Reading the interface between a minibinder and a Tyr recombinase domain

The starting design is an 89-residue helical minibinder that rests its second and fourth helices against a Tyr recombinase domain-containing protein from Alphaproteobacteria. All structures and binding effects here are computed, not measured, and may be mistaken.

Target sequence: MRVASEPLRLAIILALWTGQRQGDLLRLPWSAYDGQTIRLKQSKTGARVAVPVGAPLKSALDASKKRGPLILMNTRGRPWTANGFRASWRKACMAAEVSGVTFHDLRGTAVLRLFLAGGTEAEIATITGHSLRDVRSILDSHYFCRDPALAQSAITKLEIARAKKEREK

Starting binder sequence: SSRYRGLSRRERRILREVDREKREIVRILDRYFREKGVHPIDAAILKLRLAVMPDDVEATEELKRRLRALIDAGDASVNDVFVLLLEYL

Predicted structure:
Amino acid sequence: MRVASEPLRLAIILALWTGQRQGDLLRLPWSAYDGQTIRLKQSKTGARVAVPVGAPLKSALDASKKRGPLILMNTRGRPWTANGFRASWRKACMAAEVSGVTFHDLRGTAVLRLFLAGGTEAEIATITGHSLRDVRSILDSHYFCRDPALAQSAITKLEIARAKKEREK
Amino acid sequence: SSRYRGLSRRERRILREVDREKREIVRILDRYFREKGVHPIDAAILKLRLAVMPDDVEATEELKRRLRALIDAGDASVNDVFVLLLEYL
């Protein structure tokens, strides 16, 4: 069995579960992870976020061999450079015959995943460190635009809210 | 194509079988994504996750079996598919 893409696989899992930017993930130290939560300060915004890790991410992190202070190391066991990581990403996309997708797009996919699991926009913003405006913009581009089920989703939310109000009487 | 270059006859056979199974999984996912209206970028990311999966025939066949079971149950969400693929990565 070949494990040639193991470091990239961990990076993708981290991005999809935490919604964090490439730069922050590439610099993420093991000390940021306490076995339950990843805590970091976003380089771009200065915002501090605390992301509880779900079982798949926890399993991947706990099974990882610590080769240095950073969680993500390249195939040579050294910290990724931004350019080296992008080159690895492009090679994987070529091998997969996938185009038109960047590693940054995983951050938007993470927002979509949280929303589909029932997360509110506020909960998503808290986890990923986005503003509410940015969460809405991402969901517009990935989910709400021209979705035939959009009207039904709105009615479902109204019925849930009405049902809650009836129970509270 | 060039991913087979320089491999032994046994290694090529294993890799061909893995690639065949992955293509079958891609067909299952493409059909499912069309039915669920998954955005093209999200669909591309899931296919990329599959492509970077280890070249392990048994793991790939297990993923295909579990994916079919999940979809055939009829209540699988797109997020359930994401979680399943993350488990194999």

Along binder helix 2, Ile41, Ala44, Ile45 and Leu48 cover a patch formed by target Trp89, Val101, Asp105 and Leu106, while binder Asp42 hydrogen bonds to target Thr109 and His142. From helix 4, Phe82 and Leu86 lean on target Arg113. Each design below is built on the best so far, called the reference, and compared with it.

What happens with Leu48→Arg in binder helix 2? It is predicted to be severely damaging, so leucine stays. Leu48 lies against target Trp89, whereas the arginine design cannot be placed reliably. A long, charged side chain probably suits this nonpolar patch poorly.

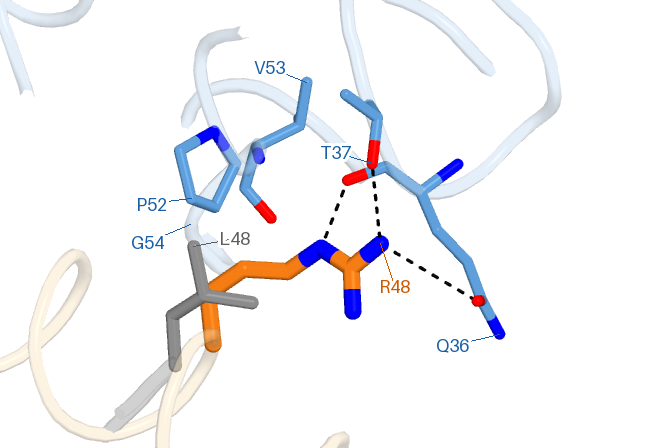
Leu48→Arg, with the old binder overlaid on the new pose, shows the old side chain in gray, the new in orange, and target Gln36, Thr37, Pro52 and Val53 in blue. In every panel, a dashed line is a polar contact in that particular model; the description keeps to bonds found in a majority of the models.

How does Leu7→Glu, in an early binder loop, fare? It is predicted to be tolerated, without gain, and is not kept. Neither residue holds a lasting contact with the target. The pose shifts, and binder Asp42 loses its hydrogen bond to target Thr109, while binder Asp19 and Asn79 gain polar contacts with target Arg2 and Tyr143, respectively. These changes may offset one another.

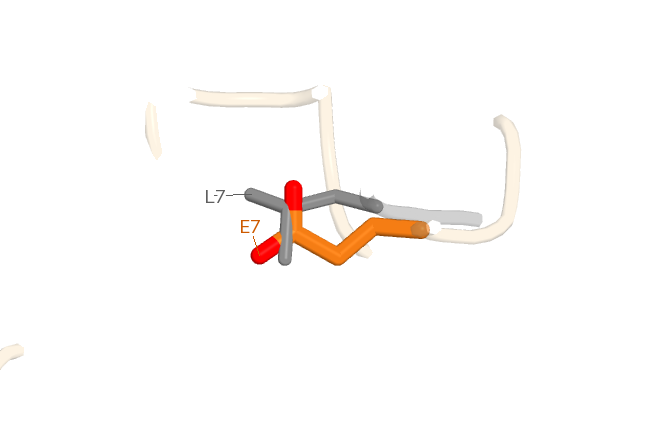
Leu7→Glu is shown with the old binder overlaid on the new pose and no target residue near enough to draw.

What does Phe82→Val do in binder helix 4? The design scores below the reference and is dropped. The phenylalanine lies against target Arg113, but with valine the placement becomes uncertain. The shorter side chain likely cannot supply the ring's reach and broad surface.

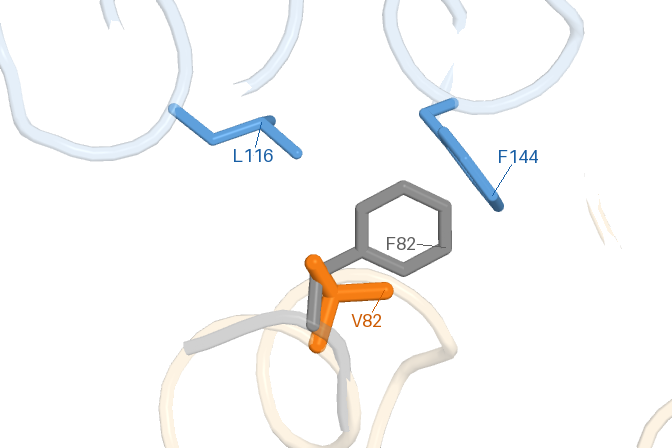
Phe82→Val appears near target Leu116 and Phe144, with the old binder overlaid on the new pose.

Back in binder helix 2, what about Leu48→Val? It is predicted to be strongly advantageous and becomes the reference. Valine keeps the contact with target Trp89 and adds Cys93. Binder Ala44, Ala51 and Leu86 now reach target Val98, Ala95 and Leu16, respectively. Taken with the arginine result, this suggests that a compact nonpolar residue lets the helix settle more closely.

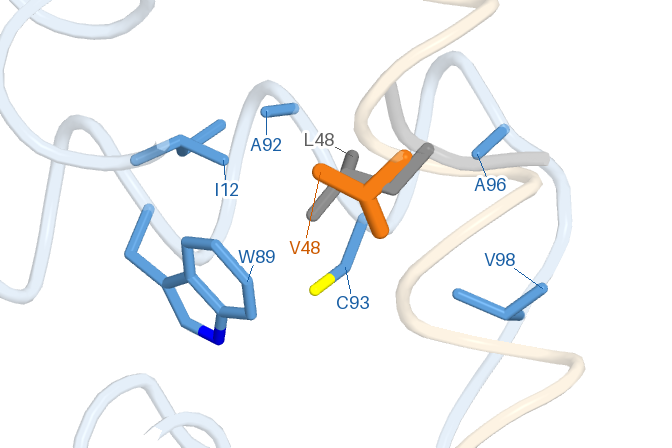
Leu48→Val is shown among target Ile12, Trp89, Ala92, Cys93, Ala96 and Val98.

How does the neighboring Lys47→Val compare? It scores far below the reference, and lysine is retained. Binder Lys47 rests on target Val98, while the valine design has no dependable placement. Lysine's long hydrocarbon stem may provide packing that valine cannot, and valine is also less suited to helices.

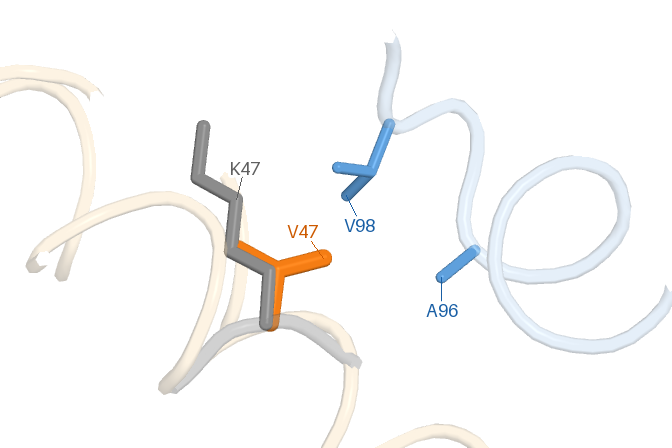
Lys47→Val is shown beside target Ala96 and Val98.

Does Arg3→Glu matter near the binder's amino terminus? It is computed to be about neutral and is not adopted. Arginine only grazes target Arg2, whereas glutamate touches target Met1 and hydrogen bonds to its backbone. Binder Val52 also meets target Ile12. Contacts between chain ends may be too mobile to contribute much.

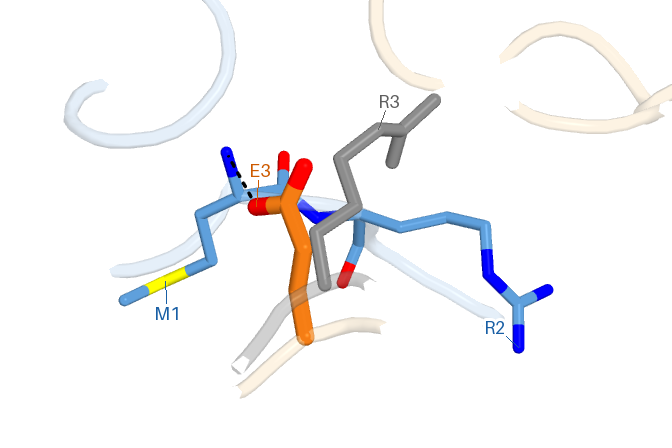
Arg3→Glu is shown with target Met1 and Arg2.

What follows from Asp55→Tyr, in the loop after binder helix 2? The substitution is computed to be unfavorable, so aspartate stays. Asp55 forms a salt bridge with target Arg2; tyrosine instead lies against target Val3. Although binder Val52 also gains target Ile12, the added packing apparently fails to replace the charge pair.

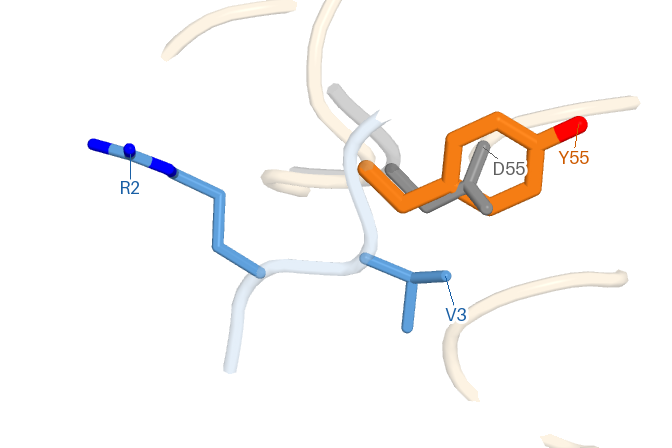
Asp55→Tyr is shown with target Arg2 and Val3.

Where does Lys36→Asn, in binder helix 1, rank? It scores above the reference and is carried forward. Lysine brushes target Arg146 and Pro148, while asparagine has no persistent partner. Elsewhere, binder Asn79 gains packing and a hydrogen bond with target Arg113, which binder Leu86 leaves, and binder Phe82 reaches target Leu16. Removing a positive charge near Arg146 may help, as may the rearranged helix 4 contacts.

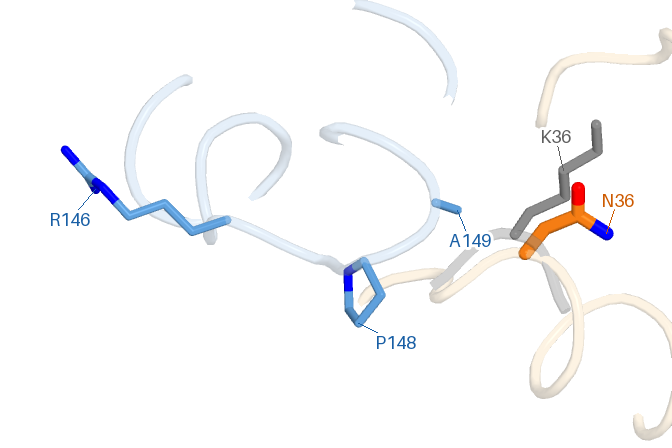
Lys36→Asn is shown near target Arg146, Pro148 and Ala149.

What is the effect of Ile45→Leu in the middle of binder helix 2? It is predicted to be highly damaging and is discarded. Both isomers touch target Val101, Asp105 and Leu106, but leucine trades target Leu16 and Thr109 for Trp89. The recently gained contacts of binder Asn79 and Phe82 also disappear. Since the side chains match in size, branching seems to be what matters.

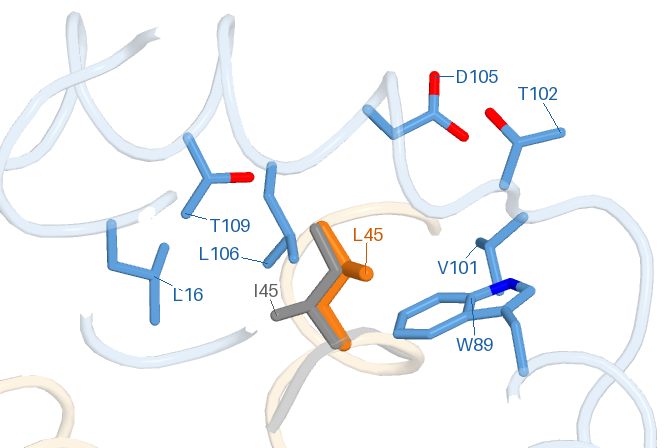
Ile45→Leu is shown among target Leu16, Trp89, Val101, Asp105, Leu106 and Thr109.

How does the design respond to Leu86→Ala in binder helix 4? It scores below the reference, which keeps leucine. Leu86 nestles against target Ile13 and Leu16, whereas alanine merely skims target Arg113. Binder Ile41 and Ile45 lose contacts too, and binder Arg49 gains packing but approaches the like-charged target Arg113. The missing nonpolar bulk probably unsettles both helices.

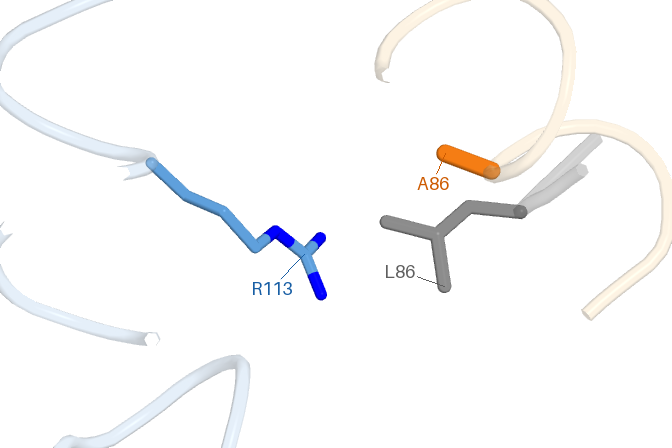
Leu86→Ala appears near target Arg113, with the old binder overlaid on the new pose.

What about Ser77→Asn, in the loop before binder helix 4? It is predicted to be tolerated, leaving the reference unchanged. Asparagine turns serine's glancing contact with target Leu116 into a fuller one, apparently too small a difference to matter.

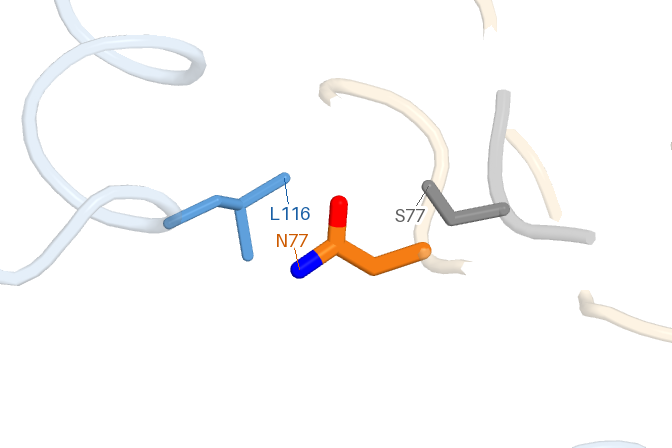
Ser77→Asn is shown beside target Leu116.

Does Asp72→Gly in binder helix 3 make a difference? It is computed to be unfavorable and is left out. Neither residue steadily touches the target. Binder Glu87 gains target Pro56 and binder Leu89 loses target Ala60, which does not readily explain the result. Glycine's flexibility may destabilize the helix.

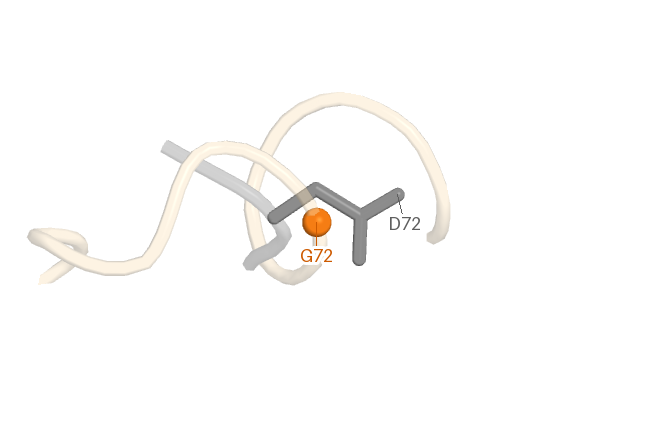
Asp72→Gly is shown with no target residue close enough to draw.

How does Arg49→Met in binder helix 2 turn out? It is predicted to be advantageous, and this design becomes the reference. Arginine sits near the positive target Arg9, whereas methionine fits against target Leu16. Binder Leu89 gains target Ile12, though binder Ile45 and Leu86 give up target Leu16 and binder Val52 no longer packs against target Arg9. The benefit plausibly comes from exchanging repulsion for nonpolar contact.

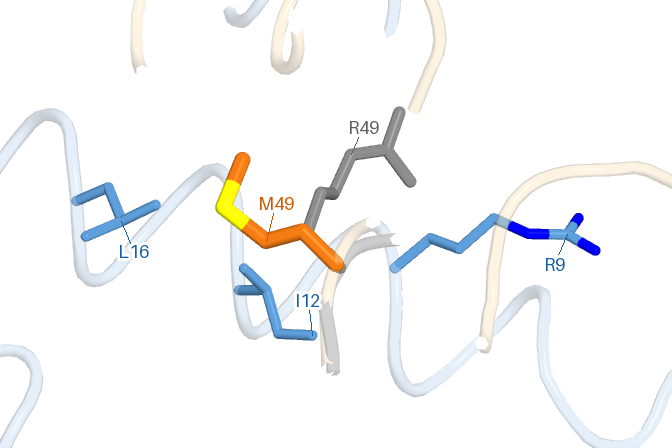
Arg49→Met is shown with target Arg9, Ile12 and Leu16.

How does Gly37→Arg do in the loop after binder helix 1? It is computed to make little difference, so glycine remains. Glycine lightly brushes target Cys145 and Arg146, whereas arginine rests on target Pro148. This peripheral contact may be too exposed to add much.

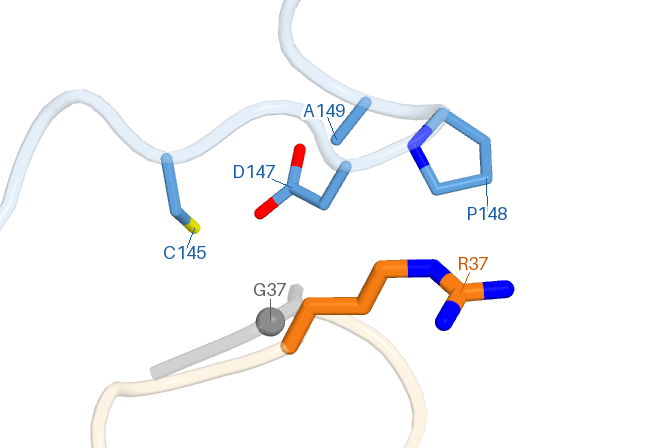
Gly37→Arg is shown near target Cys145, Asp147, Pro148 and Ala149.

What comes of Val83→Glu in binder helix 4? It scores about level with the reference and is not kept. Valine hardly reaches target Arg113, while glutamate forms a salt bridge with it. The cost of stripping water from the charges may cancel their attraction.

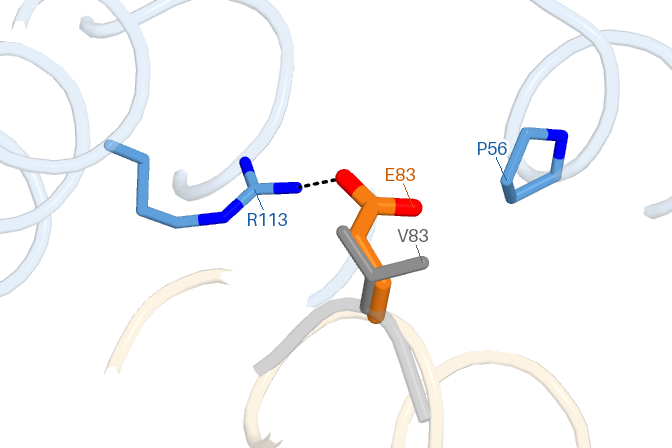
Val83→Glu is shown with target Pro56 and Arg113.

The best design overall carries Lys36→Asn + Leu48→Val + Arg49→Met. It scores far above the starting design, and its interface is predicted with confidence.

Final binder sequence: SSRYRGLSRRERRILREVDREKREIVRILDRYFRENGVHPIDAAILKVMLAVMPDDVEATEELKRRLRALIDAGDASVNDVFVLLLEYL

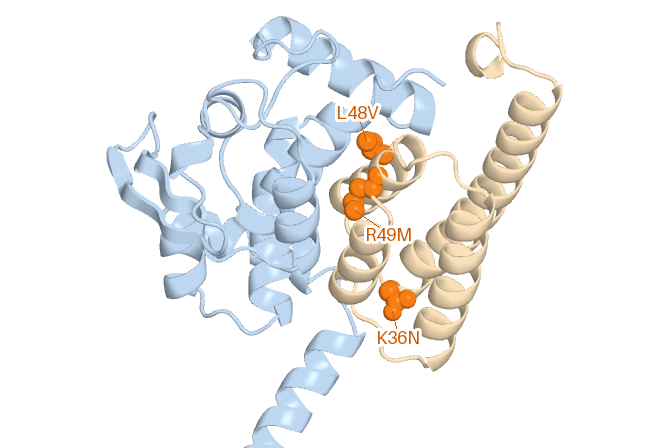
The whole final complex shows the target in pale blue and the binder in pale orange, with the side chains that differ from the start as orange spheres.

Against this target, the predictions favor a closely fitted nonpolar face on binder helix 2: beta-branched Ile45 against target Val101, Leu106 and Thr109, compact Val48 against target Trp89 and Cys93, and uncharged Met49 against target Leu16. Beside them, binder Lys47 lays its long side chain on target Val98, and binder Asp42 hydrogen bonds to target Thr109 and His142. On helix 4 they favor bulk, with aromatic Phe82 against target Leu16 and Arg113, and Leu86 against target Ile13. They also prefer neutral asparagine to lysine at binder position 36, and aspartate to tyrosine at 55.

They argue against arginine at binder positions 48 and 49, leucine at 45, valine at 47, smaller side chains at 82 and 86, and glycine at 72. Extra contacts from binder positions 3, 37, 77 and 83 bring no clear predicted gain.